Side chains at a minibinder interface with dihydroneopterin aldolase

A phenylalanine set among acidic residues on a short helix is the landmark of this site on dihydroneopterin aldolase from Acidocella sp. The binder is a 71-residue miniprotein. All structures and outcomes here come from predictions of the interface, not from measurements.

Target sequence: MLKYEASLVLRGLVVSASIGVHDFERENRQRLLIDVELTLANPLRPQRDDISEVLDYRFLHTEIQKLLSAGHYELQETLTHDIARFCLSRPEVTRVSIHTRKPDIYPDVESIGYNLTVEK

Starting binder: SRAEFERRAQEIARRWADHLAEQHGIDASTLRVEFVPEAERGGVPFRKYYARDANGEAVFSIAVLVENILR

Predicted starting complex, target first:
Amino acid sequence: MLKYEASLVLRGLVVSASIGVHDFERENRQRLLIDVELTLANPLRPQRDDISEVLDYRFLHTEIQKLLSAGHYELQETLTHDIARFCLSRPEVTRVSIHTRKPDIYPDVESIGYNLTVEK
Amino acid sequence: SRAEFERRAQEIARRWADHLAEQHGIDASTLRVEFVPEAERGGVPFRKYYARDANGEAVFSIAVLVENILR
Repeated sequence: MLKYEASLVLRGLVVSASIGVHDFERENRQRLLIDVELTLANPLRPQRDDISEVLDYRFLHTEIQKLLSAGHYELQETLTHDIARFCLSRPEVTRVSIHTRKPDIYPDVESIGYNLTVEK
Repeated sequence: SRAEFERRAQEIARRWADHLAEQHGIDASTLRVEFVPEAERGGVPFRKYYARDANGEAVFSIAVLVENILR
């Protein structure tokens, strides 16, 4: 008997974010890179080859942009947890893994950030 | 104008460098902020700078978002 695992992946989303604890960061938006992996409750082949059989990924992009436009985040951790919360509100999702990172701090570091995995 | 855009971008980059220096306990007056020609990728346009120390070594990487320059 085969065992299946399936996920929906958003990789390399580049956003303009109002984020950081310092006053200058409130007035100057920064690049932030976001990856999201959603582990699916149903990893099996769809019974029909039809878009209605699968989780529509568009909510992920839409909801992330809504969070970022709603105001200022002090911490990457808070933003990341808010993303996890709306992802896990979906019955189709059993686990979410999120990586947020700032690519523009050190010239010898590709990026620095926060990684979060949450399971129902 | 282009000259005004570039001056504003450099000013914001300088303020980023000062901010980063303060966070790291570095005397900001020792840093030079240099525009880096770089191919931009993705949907968030920016101008890139390095903050360099007295030895010419880059210690910070700074992206000034175009939307910050134009506001």

That phenylalanine is target F24, and the binder's first helix meets it with R15, W16 and H19. The binder's third strand runs beside target D104 to P107 and places L65 against target S16, R29 and Q30. Residues belong to the binder unless marked as the target's. Each trial is compared with the parent sequence, the best design so far, whose swaps it inherits.

Trial 1, L20I+F60Y+A63G+L65F, is expected to reduce affinity sharply. In the parent, F60 rests on target Y106, A63 on target D104, and L65 on target S16, R29 and Q30, while L20 grazes target I105. The variant cannot be placed reliably, so no single swap can be blamed.

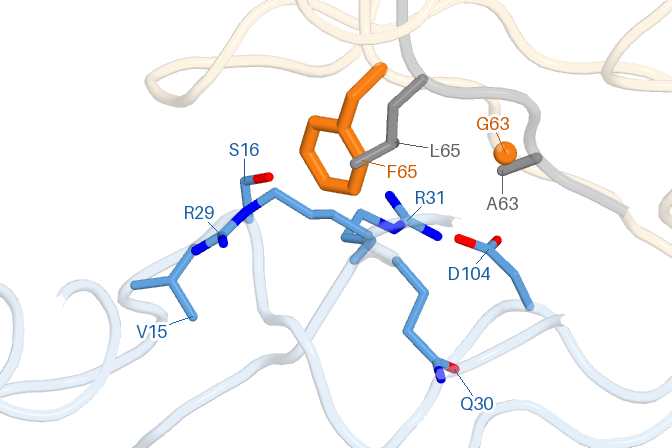
L65F and A63G near target S16, R29, Q30 and D104, with old side chains in gray, new ones in orange and target residues in blue. Only one of the repeated predictions is pictured each time, with dashes for its possible hydrogen bonds; the text counts only contacts that most of the models share.

Trial 2 makes F46D+A58F, and a large drop in affinity is expected. F46 originally lies against target R31, and A58 against target P107. Aspartate might seem a natural partner for arginine, but no dependable complex emerges. Lost aromatic surface or crowding at the proline could be responsible.

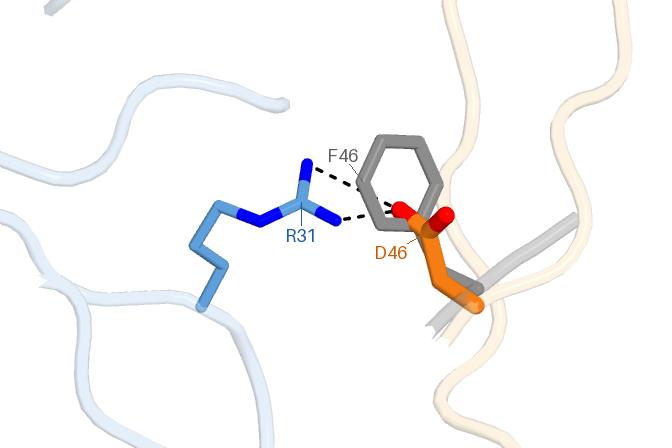
F46D beside target R31.

With V44T+Y50A+A58T+E67L, trial 3 is expected to reduce affinity greatly. The swaps alter nonpolar contacts with target V14, V15 and P107, and leucine cannot reproduce E67's hydrogen bond to target S16 or its salt bridge to target R29. The new arrangement is too uncertain to interpret.

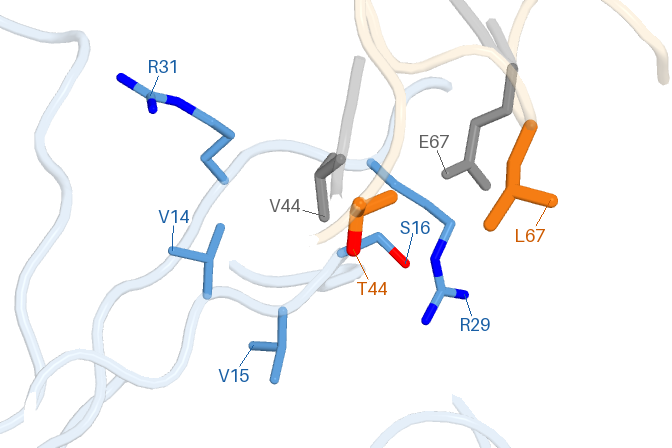
V44T and E67L near target V14, V15, S16 and R29.

Trial 4 introduces R15F+L65W+E67W, for much lower expected affinity. Large rings replace the arginine beside target F24 and the pair that meets target S16 and R29. No trustworthy binding geometry results, perhaps because the rings do not fit or because E67's charge is missed.

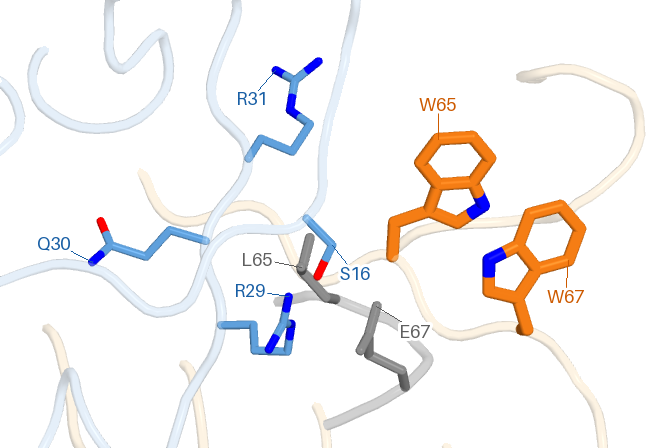
L65W and E67W laid onto the parent's pose, near target S16, R29, Q30 and R31.

In trial 5, H19G+Y50K+L65M+E67A is expected to weaken binding severely. It removes the histidine lying on target H22, F24 and E25, puts a charge beside target P107, and changes both partners of target S16. Without a credible pose, these effects cannot be separated.

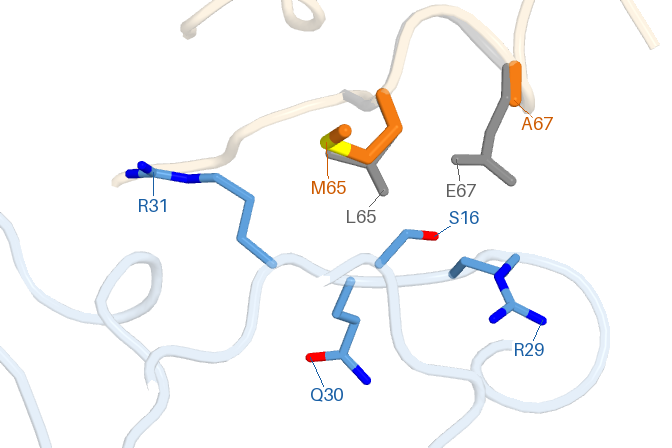
L65M and E67A overlaid on the parent's pose, with target S16, R29 and Q30.

Trial 6, E22R+H24N+Y50E+S61A, is expected to reduce affinity. N24 keeps the hydrogen bond to target Y106 but loses the histidine's packing, and E50 hardly reaches target P107. A61 retains the backbone bond to target I105 while letting go of target Y106 and P107, and H19 leaves target F24. Position 22 has no lasting contact either way. Since the hydrogen bonds survive, lost packing is the likelier cause.

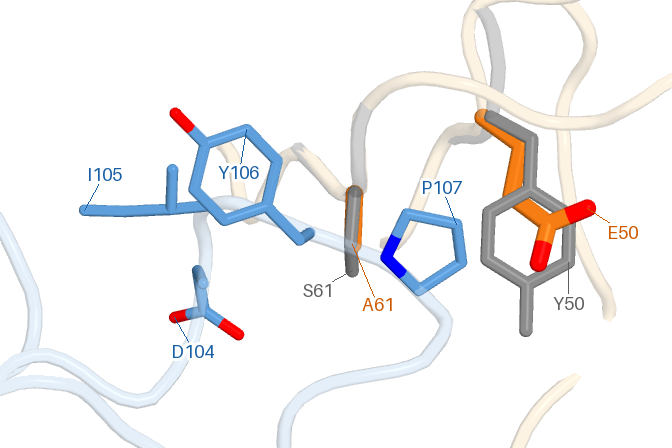
S61A and Y50E beside target I105, Y106 and P107.

For trial 7, Q23N+F46M+L65F+R71D, the expected loss of affinity is large. The original residues touch target H22, R31, the patch around Q30 and the E27 backbone, respectively. Aspartate cannot donate a hydrogen bond as R71 does, though the variant's placement is too doubtful to establish a cause.

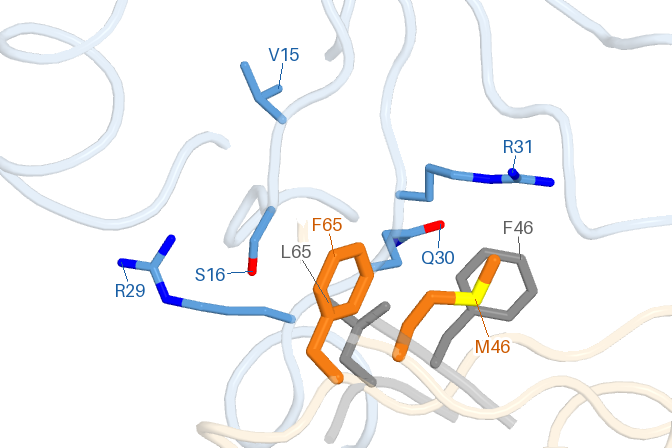
L65F and F46M near target S16, R29, Q30 and R31.

Trial 8, F5Y+H19G+R41E, is expected to enhance affinity, and it becomes the parent sequence. Glycine gives up the histidine's contacts with target H22 and E25 and only brushes target F24, but L20 now settles against that ring. Positions 5 and 41 make no persistent contact before or after. Removing the histidine may let the leucine reach a well-matched nonpolar partner, although the swap is not tested alone.

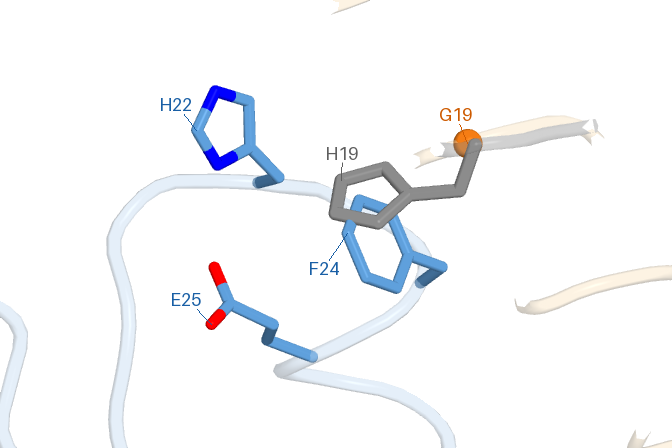
H19G beside target H22, F24 and E25.

Trial 9 makes W16N+G19Y and lowers the expected affinity. W16 spans target F24, E25, N28 and Q30, whereas asparagine keeps only the phenylalanine. Y19 lies across target H22, F24 and E25 and adds hydrogen bonds, while I12 takes over from L20 on target F24. The new bonds apparently do not repay the lost tryptophan and leucine packing.

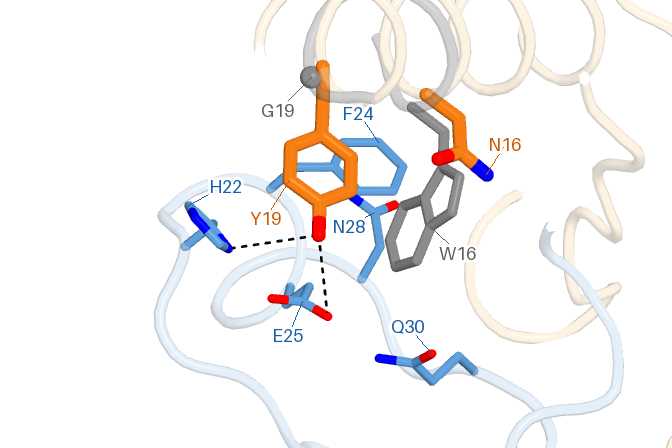
W16N and G19Y with target H22, F24, E25, N28 and Q30.

In trial 10, E11A+P37K+K48R+S61A is expected to enhance affinity, and all its swaps carry forward. Where lysine had no stable partner, R48 forms a salt bridge with target D104. It also approaches the like charge of target R31, but the inherited E41 now pairs with that residue, plausibly easing the repulsion. This network may outweigh the packing lost between position 61 and target Y106, V44 and target V15, and Y50 and target P107. A61 keeps the backbone bond, and positions 11 and 37 stay off the interface.

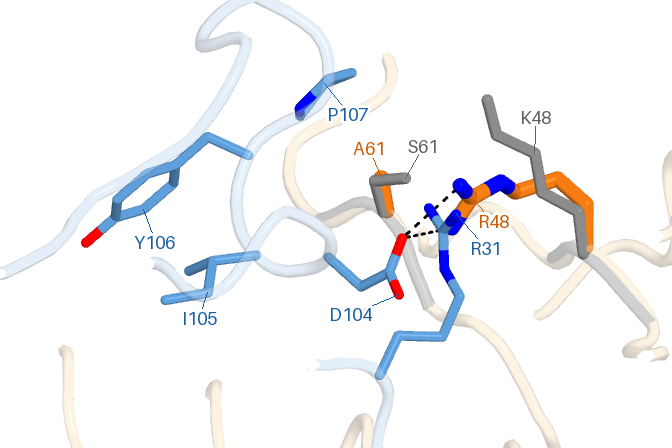
S61A and K48R near target R31, D104, I105 and P107.

Trial 11 brings V44L+E57K, raising the expected affinity and giving a new parent sequence. Valine touches only target V14, while the longer leucine also reaches target S16. Position 57 has no regular contact in either form, so extra packing is the simpler explanation, though a longer-range charge effect remains possible.

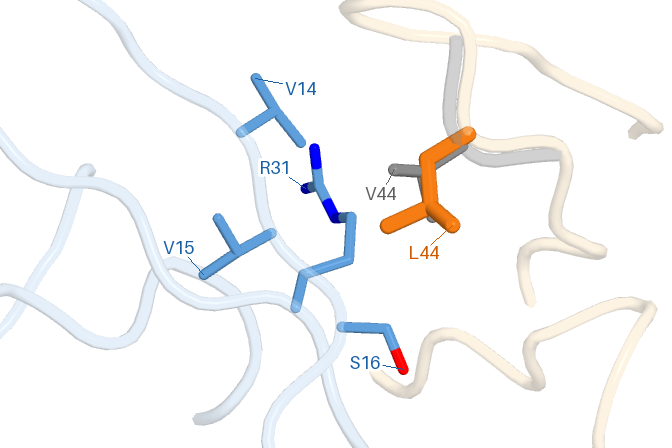
V44L beside target V14, V15 and S16.

With L44H+R48K+Y50S+A61Y in trial 12, affinity is expected to fall steeply. H44 gains contact with target V15 and a hydrogen bond to the target V14 backbone, and Y61 preserves alanine's contacts. However, K48 loses the salt bridge to target D104, A63 leaves that residue too, and neither S50 nor A58 holds target P107. Loosening along this target loop probably outweighs the gains.

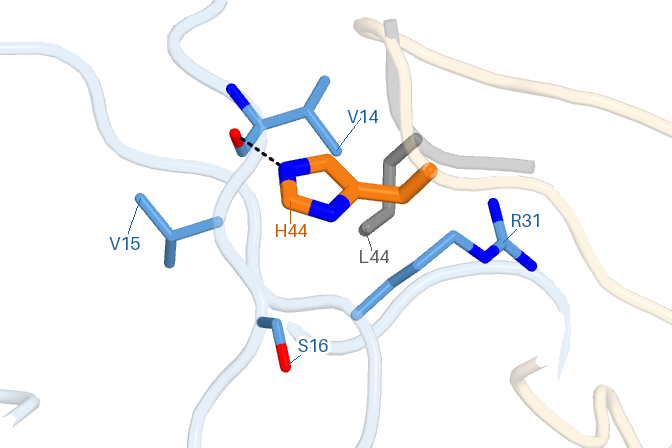
L44H beside target V14, V15 and S16.

Trial 13, I12L+A58F+F60I+R71L, is expected to reduce affinity greatly. I60 loses the phenylalanine's contact with target Y106, and L71 loses the arginine's hydrogen bonds to target E27 and N28. F58 still meets target P107, and position 12 changes little. A61's backbone bond to target I105 also disappears, suggesting that nearby side chains help hold the strand in place.

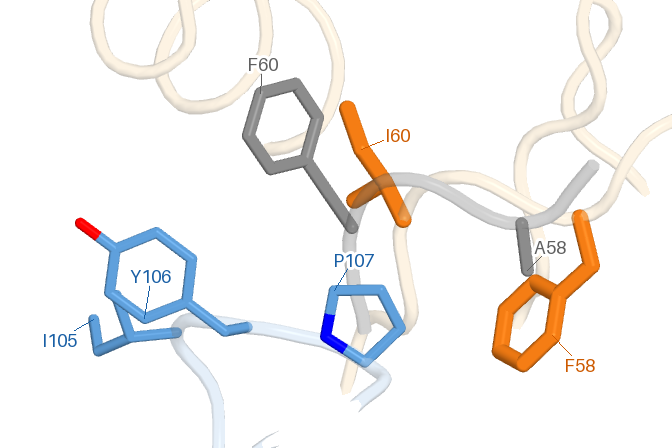
F60I and A58F with target I105, Y106 and P107.

Trial 14 tests R15K+L65W, and much weaker binding is expected. K15 keeps the salt bridge that R15 now makes with target E27 but no longer rests on target F24. W65 trades target R29 and Q30 for target V15 and R31. Nearby, E67 loses its salt bridge, R71 its bond to target N28, and L44 its contact with target S16, as if the large ring displaced its neighbours.

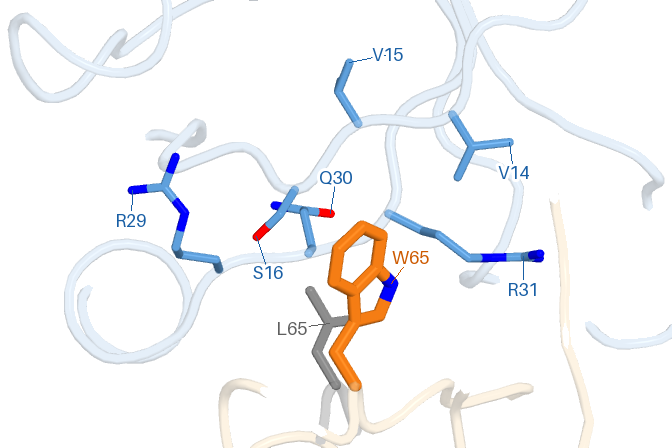
L65W among target V15, S16, R29, Q30 and R31.

In trial 15, G19Y+L65R is expected to cut affinity sharply. Tyrosine restores bulk near target F24, and arginine puts a positive charge where leucine lay against target R29. No reliable complex is found. Because Y19 allowed one in trial 9, suspicion leans toward R65, though the backgrounds differ.

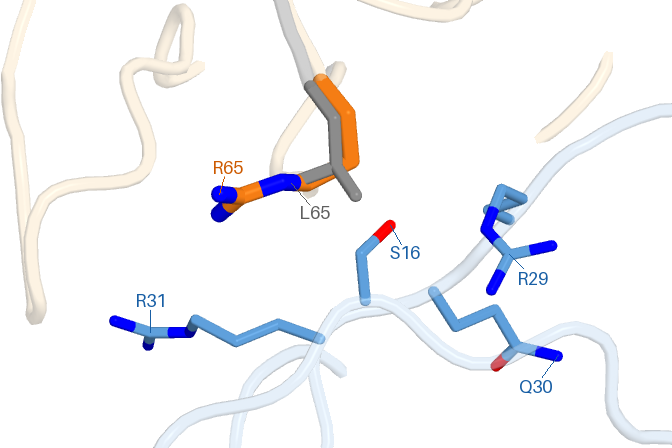
L65R near target S16, R29, Q30 and R31.

Trial 16, L65S+N68Q, brings a large expected reduction in affinity. Serine only skims target S16 and abandons target R29 and Q30. Q68 bonds to target N28 in place of the target R29 backbone. L44, E67 and R71 lose the same contacts as in trial 14, hinting that too little bulk at position 65 disturbs this region much as too much does.

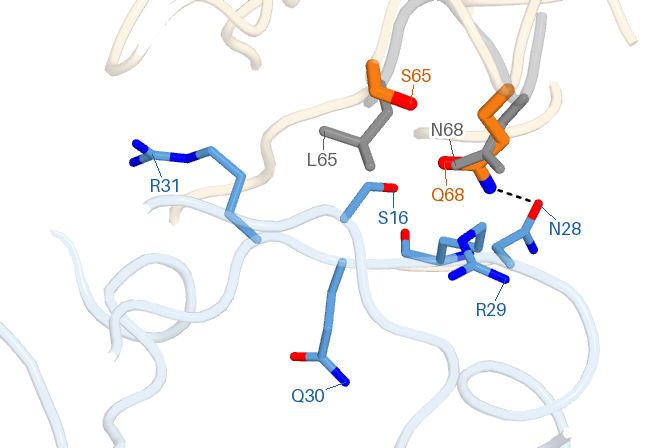
N68Q and L65S with target S16, N28, R29 and Q30.

Trial 17 makes L65F+E67V and is expected to reduce affinity heavily. Valine cannot supply glutamate's polar bonds to target S16 and R29, and phenylalanine puts a flat ring where a branched chain sat. Either could matter, but the model offers no convincing pose to inspect.

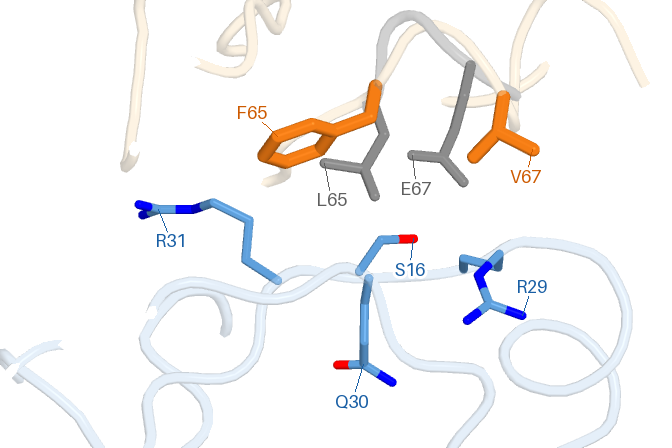
L65F and E67V superimposed on the parent's pose, near target S16, R29 and Q30.

With W16R+G19H+R48K+A63N, trial 18 is expected to reduce affinity. R16 gains a salt bridge to target E25 but gives up target N28 and Q30. H19 touches target H22, while L20 again yields target F24 to I12. K48 keeps the bridge to target D104 and N63 bonds to target R31 and D104, yet E41's salt bridge and A61's contact with target P107 are lost. As in trial 9, added polar bonds seem a poor exchange for the existing fit.

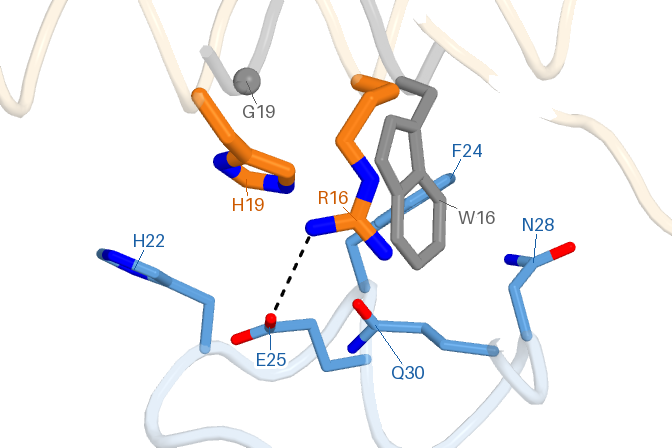
W16R and G19H with target H22, F24, E25, N28 and Q30.

The best design overall comes from trial 11 and carries F5Y+E11A+H19G+P37K+R41E+V44L+K48R+E57K+S61A. Its interface is confidently modelled, and its expected affinity is far above that of the start.

Final binder: SRAEYERRAQAIARRWADGLAEQHGIDASTLRVEFVKEAEEGGLPFRRYYARDANGKAVFAIAVLVENILR

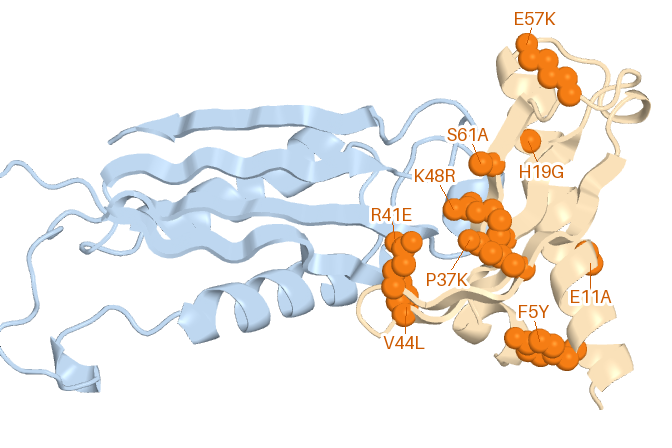
The whole final complex, with the target in pale blue, the binder in pale orange and side chains that differ from the start as orange spheres.

The predictions favor broad packing around target F24, supplied by R15, W16 and L20, with glycine at 19 apparently leaving room. Along target D104 to P107, they favor a strand held by the backbone bond from position 61 to target I105, small residues at 58, 61 and 63, and the rings of H24 and F60 against target Y106. Charges pair E41 with target R31 and R48 with target D104, while leucine at 44 covers target V14 and S16.

Around target S16 and E27 to Q30, the predictions favor leucine at 65, glutamate at 67, and N68 and R71 for hydrogen bonds to the target backbone. Every variant that replaces L65 or E67 fares far worse, although each carries other swaps too. On this evidence, the changes to avoid are resizing or charging position 65, neutralizing 67, and trading the aromatic packing of W16 for extra polar bonds.